# Minibinder variants against a Flavobacteriaceae methyltransferase domain protein

The target is a methyltransferase domain protein from Flavobacteriaceae.

Target sequence: MKTLRFNPHPEWNNSKSNRYVKGLYDFCEYVSSELTRTHPLKMCEIGSYMGESTLIFASQMIFDEIQCIDPFEGVEEFNEISNRDWVDVEQEFKLNTRYFDHIVLHRDYCENVADKFENNHFDLVYIDANHSYEDVKKNIELFLPKCKTIISGHDYQQEWPGVVRAVNEVFGAPDRLFADGTWMKKLP

Starting binder sequence: MSEQRELIKESALYLLFVRRYDGDSMSEEENKEIDEMIFKLIDALKKGNKDFSKEKIEDLLYED

Structure prediction before any mutation:
């Protein structure tokens, strides 16, 4: 009997059973079935952090272009080294994503990046930055016009009432929810 | 989507997360090996390469 050459982290060894990975993996499977490749597929991720969700999107090879937007700022200080922590986060993102040549990072706030893209540029937008009502609402308002087919985001859950409120105000309710709290709305 | 292509995607994701979360606890040589495996799997996905059979993926990920 063969054994795995590398002992996987227990949480990620069961990637399809881990709620965070399973939810986003299932979302990618759904997206792959819904988007036809009659044109190069493009997505935008607002909020990338260390690139964990970026790796899932990139490895599933759905999109020919992934635009990531993160200022690497504004995380509340849980320890005493805030500016160093954000430099480390950006460095980790770059290291984790270095295997892929279709990822473009914009180290900036999404309001400074939105005007670089024409309306309907992205087949999919994924919103995963700050979970306050105001930030989610702003992300939706800025990037909904840039989104052709699927607008989505993370943490549509009771623990994040700002996300729930913002999504419900704009869309009434999401069309689908996934195990990690990923929400989506298919656009007309 | 073919069974082989899905297995390549799952294997790439597995190794990406091993490298991400366990890389600091592994040797430089082990990390280099994992990186090379990740690049091979991603290249196969980009090219639509049918050369990655289930047996080849198992040889990359498993030992006797």
């Amino acid at each position: 009997m063969k054994t795995l050459r590398f002992n996987p982290h227990p949480e990620w060894n069961n990637s399809k059973s881990n709620r965070y990975v399973k939810g986003l993996y299932d979302f990618c499977e759904y997206v792959s079935s819904e988007l036809t490749r009659t044109h190069p597929l493009k997505m935008c991720e607002i909020g990338s952090y260390m690139g964990e969700s970026t790796l899932i999107f990139a490895s599933q090879m759905i999109f020919d272009e992934i635009q990531c937007i993160d200022p690497f700022e504004g995380v509340e200080e849980f320890n005493e080294i805030s500016n160093r922590d954000w430099v480390d986060v950006e460095q980790e993102f770059k290291l984790n994503t270095r295997y892929f040549d279709h990822i473009v990072l914009h180290r900036d706030y999404c309001e400074n990046v939105a005007d670089k893209f024409e309306n309907n540029h992205f087949d999919l937008v994924y919103i995963d930055a700050n979970h306050s009502y105001e930030d989610v609402k702003k992300n939706i308002e800025l990037f909904l016009p840039k989104c052709k087919t699927i607008i989505s985001g993370h943490d549509y859950q009771q623990e994040w009432p700002g996300v729930v409120r913002a999504v419900n105000e704009v869309f009434g309710a999401p069309d689908r929810l996934f195990a990690d709290g990923t929400w989506m709305k298919k656009l007309p | 989507m073919s069974e082989q292509r899905e297995l390549i995607k799952e294997s790439a994701l597995y190794l990406l997360f091993v490298r991400r979360y366990d890389g600091d606890s592994m040797s430089e040589e082990e990390n280099k090996e994992i990186d090379e495996m990740i690049f091979k799997l991603i290249d196969a996905l980009k090219k639509g390469n049918k050369d990655f059979s289930k047996e080849k993926i198992e040889d990359l990920l498993y030992e006797d």

All structures and binding effects described here are computational predictions, not laboratory measurements.

## Variant 1

The binder with Asp22 to Tyr and Lys54 to Asp is predicted to be weaker than the starting design, the first incumbent. Binder Asp22 rests against target His9 and hydrogen-bonds to its backbone, whereas tyrosine finds no lasting partner. Binder position 54 makes no stable contact in either form, so the lost His9 bond is the likelier cause.

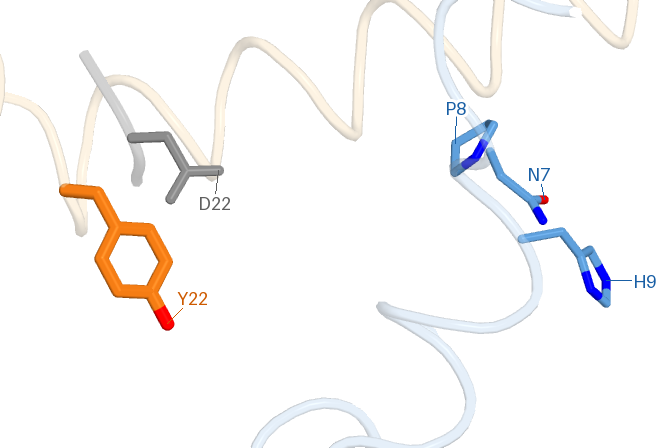
Asp22 to Tyr near target Asn7, Pro8 and His9, with the old side chain gray, the new one orange and target residues blue. Here and below, any dashes link polar atoms that lie close in one sampled model; only those that persist from model to model count as bonds in the text.

## Variant 2

Arg5 to Phe with Ile42 to Tyr is predicted to be unfavorable for binding. Binder position 5 only grazes target Met61 either way. Binder Ile42 lies against target Tyr99 and Phe100; tyrosine keeps Phe100 but trades Tyr99 for Met61 and Ser59, bonding to the latter's backbone. Binder Leu16 also loses target Phe100, suggesting that the larger ring disturbs this hydrophobic patch.

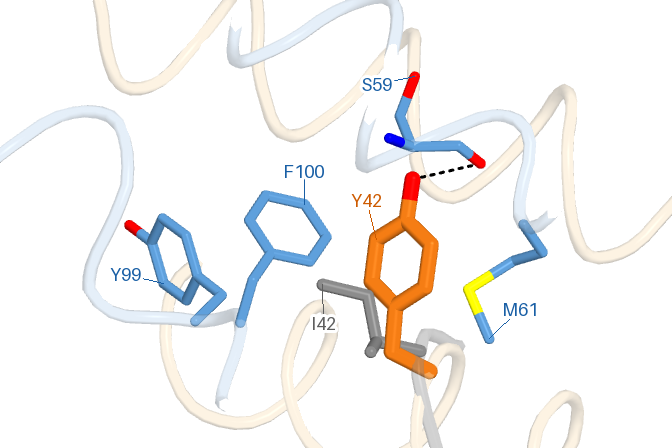
Ile42 to Tyr among target Ser59, Met61, Tyr99 and Phe100.

## Variant 3

With Glu10 to Asp and Arg20 to Phe, the modelled binder grips the target better, and both mutations are carried forward. Binder position 10 exchanges a salt bridge to target Lys16 for a hydrogen bond to target Tyr25. Binder Phe20 gives up arginine's salt bridge to target Glu52 and instead lies against that residue, Met50 and Asn96. A ring may cover this partly nonpolar surface better, although neither mutation is isolated.

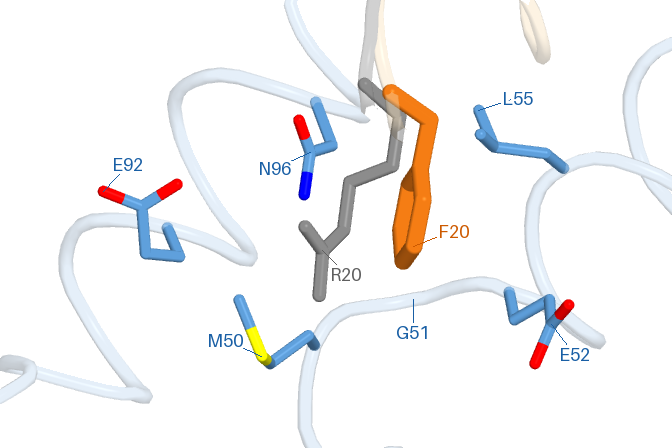
Arg20 to Phe beside target Met50, Glu52 and Asn96.

## Variant 4

With Phe39 to Glu and Leu45 to Phe applied, predicted binding is reduced. In the binder's second helix, Phe39 sits against target Tyr99, which glutamate scarcely reaches. Binder position 45 contacts target Met61 with either side chain, so the loss of aromatic contact at 39 is the more plausible cost.

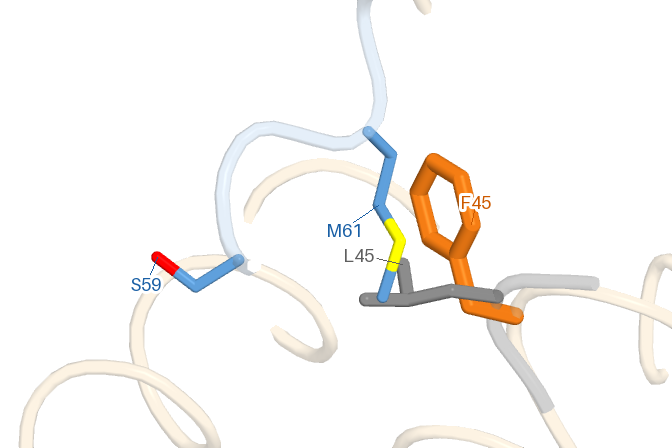
Leu45 to Phe beside target Ser59 and Met61.

## Variant 5

For this binder, Phe20 to His with Glu63 to Asp is binding-neutral in the prediction, and the incumbent stays. Histidine preserves the ring contacts and adds hydrogen bonds to target Glu92 and Asn96, while binder Asp63 gains a salt bridge to target Arg5. These gains may be offset by binder Tyr21 and Asp22 losing their hydrogen bonds to target Glu52 and His9.

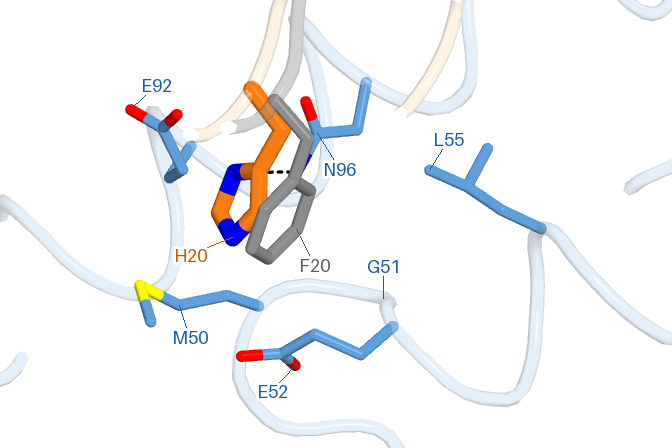
Phe20 to His among target Met50, Glu52, Glu92 and Asn96.

## Variant 6

Against the target, the form with Leu16 to Met and Phe17 to Tyr is computed to perform on a par with the incumbent, which is retained. Binder Met16 keeps leucine's contacts with target Leu55, Tyr99 and Phe100. Binder Tyr17 keeps target Trp12 and Glu52 but leaves Leu55 and Ile56 for Glu11 and Val21. Binder Leu13 now reaches target Leu55, perhaps compensating.

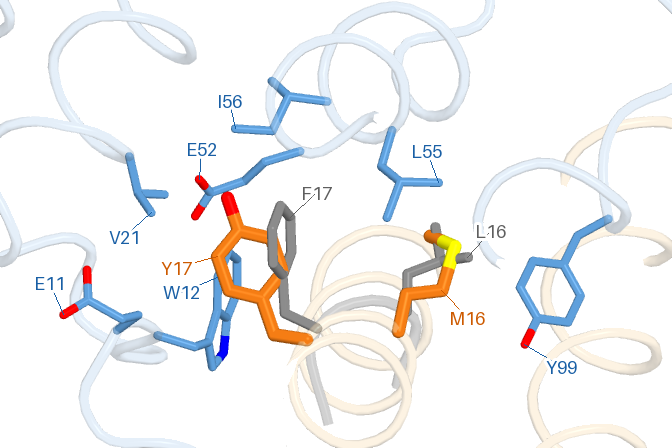
Phe17 to Tyr and Leu16 to Met near target Trp12, Val21, Leu55 and Tyr99.

## Variant 7

The binder with Phe17 to Trp and Asp22 to Asn is predicted to be weaker than the incumbent. Tryptophan touches target Trp12, Tyr20 and Val21 but loses Glu52, Leu55 and Ile56, possibly because it is too bulky to sit as phenylalanine does. Binder Asn22 bonds to the backbone of target Asn7 instead of His9. Either change could be responsible.

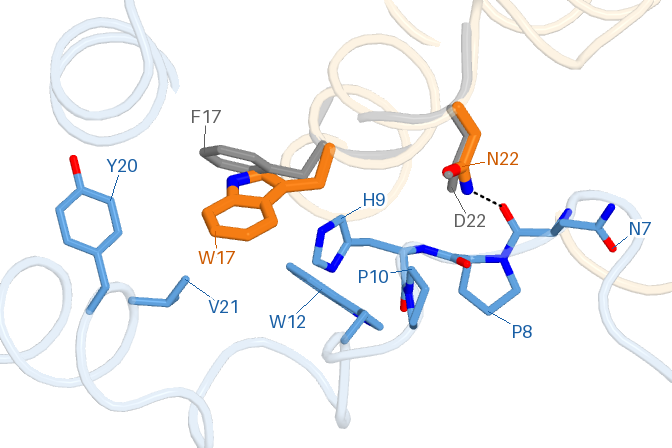
Phe17 to Trp and Asp22 to Asn near target Asn7, His9, Trp12, Tyr20 and Val21.

## Variant 8

Phe39 to Tyr with Glu63 to Asn is predicted to be neutral for binding, and neither is kept. Binder Tyr39 still offers a ring to target Tyr99. Binder Asn63 still lies against target Arg5 and pairs backbone to backbone with target Thr3, a bond that needs no particular side chain.

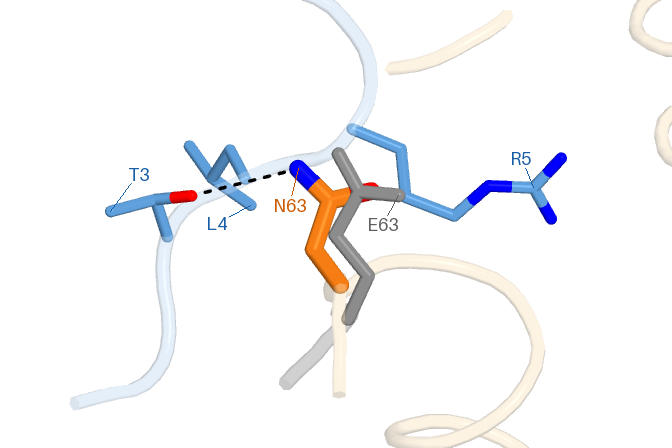
Glu63 to Asn alongside target Thr3, Leu4 and Arg5.

## Variant 9

With Glu6 to Leu and Asp35 to Ile, the modelled binder grips the target far worse. No reliable bound arrangement emerges, so only the former contacts can be described. Binder Glu6 hydrogen-bonds to target Tyr25, though it sits near the like-charged Glu29. Binder Asp35 forms a salt bridge with target Arg98 and a hydrogen bond with Tyr99. Aliphatic side chains can supply none of these bonds.

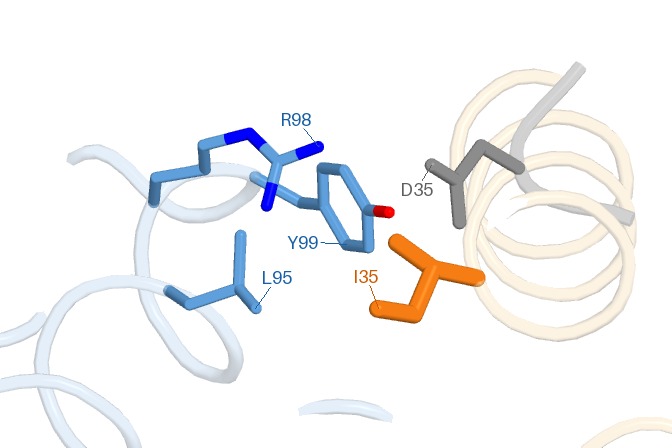
Asp35 to Ile near target Leu95, Arg98 and Tyr99.

## Variant 10

With Tyr14 to Leu and Asp35 to Ile applied, predicted binding is greatly reduced, and the binder again cannot be placed with confidence. Binder Tyr14 touches target Pro8 and hydrogen-bonds to the Phe6 backbone, a bond leucine's side chain cannot make. Sharing Asp35 to Ile with variant 9 points to that aspartate as an anchor, although it is never mutated alone.

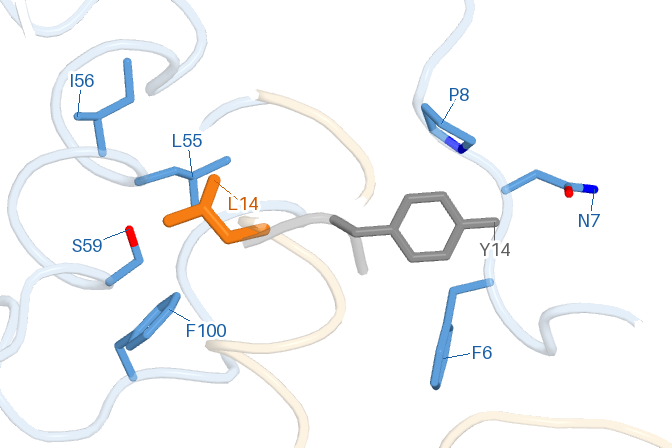
Tyr14 to Leu near target Phe6, Asn7 and Pro8.

## Variant 11

For this binder, Phe17 to Met with Leu60 to Met is predicted to help binding, and both join the incumbent. Binder Met17 keeps target Trp12, Leu55 and Ile56 and exchanges Glu52 for Val21, while binder Tyr21 settles against target Glu52. A flexible, nonpolar chain may fit this hydrophobic site better than the rings tried. Binder Met60 retains the backbone hydrogen bond to target Arg5, and its share of the gain is unresolved.

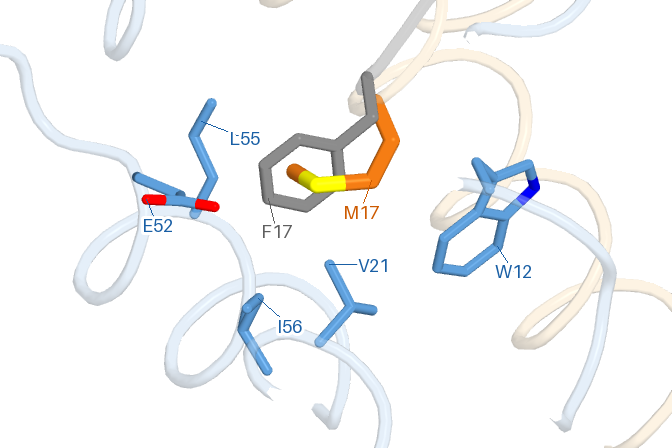
Phe17 to Met among target Trp12, Val21, Glu52, Leu55 and Ile56.

## Variant 12

Against the target, the form with Phe20 to Arg and Phe39 to Glu is computed to perform worse than the incumbent. Binder Arg20 regains the salt bridge to target Glu52 but loses Leu55 and Asn96, both reached by the incumbent's ring. Binder Glu39 touches target Tyr99 but, unlike phenylalanine, not Arg98. The added charges apparently fail to replace the aromatic contacts.

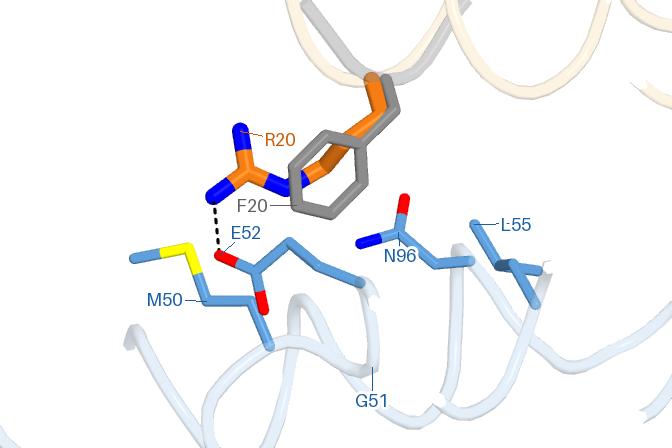
Phe20 to Arg beside target Met50, Glu52, Leu55 and Asn96.

## Variant 13

The binder with Arg19 to Ala and Asp59 to Glu is predicted to be comparable to the incumbent, which stays. Alanine removes a positive binder charge near target Arg98 but makes no lasting contact itself. Binder position 59 only brushes target Arg5 in both forms. The apparent charge repulsion therefore seems to cost little.

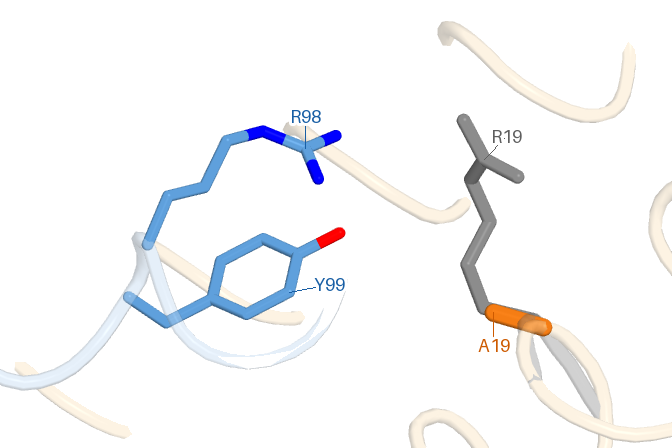
Arg19 to Ala near target Arg98 and Tyr99.

## Variant 14

Tyr21 to His with Asp64 to Gln is predicted to be neutral for binding, leaving the incumbent in place. Binder His21 preserves the hydrogen bond to target Glu52, and binder Met17 takes up the nonpolar contact that tyrosine made there. The binder's terminal Asp64 only skims target Met1 and Lys2, so losing those contacts probably matters little.

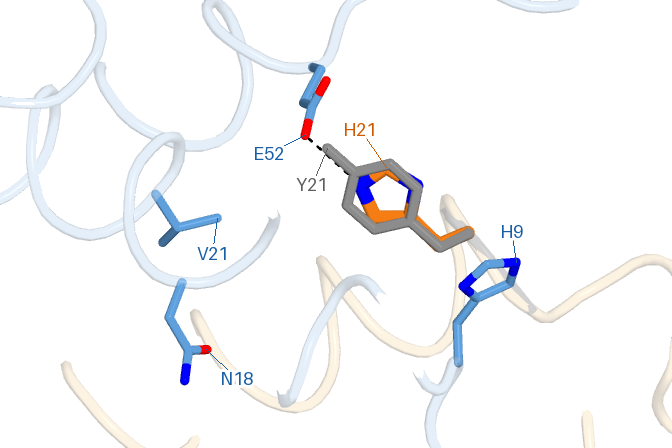
Tyr21 to His near target His9, Val21 and Glu52.

## Variant 15

With Asp10 to Glu and Phe20 to Arg, the modelled binder grips the target worse. These mutations undo variant 3. Binder Glu10 loses the hydrogen bond to target Tyr25, and binder Arg20 forms its salt bridge with target Glu52 but abandons Met50, Leu55 and Asn96. Together with variants 3 and 12, this suggests that a ring at position 20 is worth more than the salt bridge.

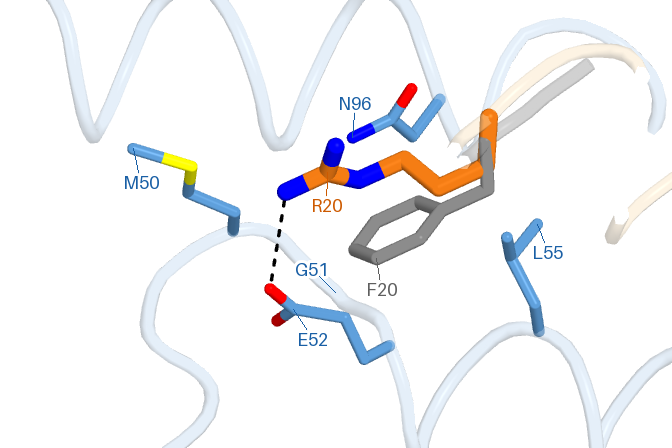
Phe20 to Arg near target Met50, Glu52, Leu55 and Asn96.

## Variant 16

With Leu45 to Ile and Tyr62 to Arg applied, predicted binding is reduced. Binder Ile45 still contacts target Met61. Tyr62, in the binder's tail, lies along target Lys2, Thr3 and Leu4, whereas arginine makes only a backbone hydrogen bond with Leu4. The binder shifts, and its Tyr14 and Met17 lose target Leu4 and Trp12, respectively, suggesting that the Tyr62 ring helps hold it in place.

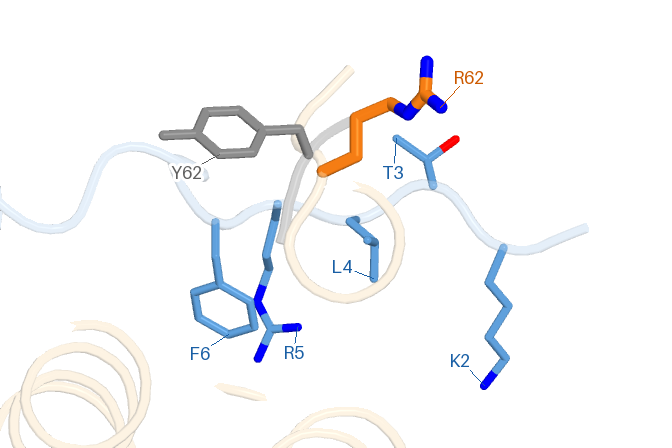
Tyr62 to Arg alongside target Lys2, Thr3 and Leu4.

## Final design and target preferences

The best design is variant 11, which carries Glu10 to Asp, Phe17 to Met, Arg20 to Phe and Leu60 to Met. It is predicted to bind far better than the start, with a confidently modelled interface.

Final binder sequence: MSEQRELIKDSALYLLMVRFYDGDSMSEEENKEIDEMIFKLIDALKKGNKDFSKEKIEDMLYED

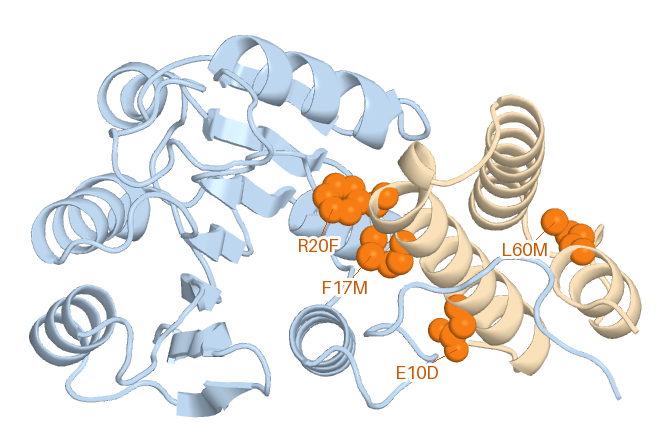
The final complex, with the target pale blue, the binder pale orange and side chains that differ from the start as orange spheres.

Because mutations come in pairs, individual preferences remain inferences. The predictions favor a flexible hydrophobic residue at binder position 17, against target Trp12, Val21, Leu55 and Ile56, and a ring at 20, over target Met50, Glu52 and Asn96. They also favor an aromatic at 39 and aliphatic residues at 16 and 42 around target Tyr99 and Phe100, with tyrosines at 14 and 62 along the target's N-terminal segment.

Among polar contacts, the predictions favor binder Asp35 facing target Arg98 and Tyr99, Asp10 facing Tyr25, Asp22 facing the His9 backbone, and a hydrogen-bond donor at 21 facing Glu52. Binder positions 19, 59, 63 and 64 appear tolerant of the changes tried. The predictions weigh against replacing the rings at 20, 39 or 62 with charged side chains, against tryptophan at 17 or tyrosine at 22 or 42, and most strongly against designs with isoleucine in place of Asp35.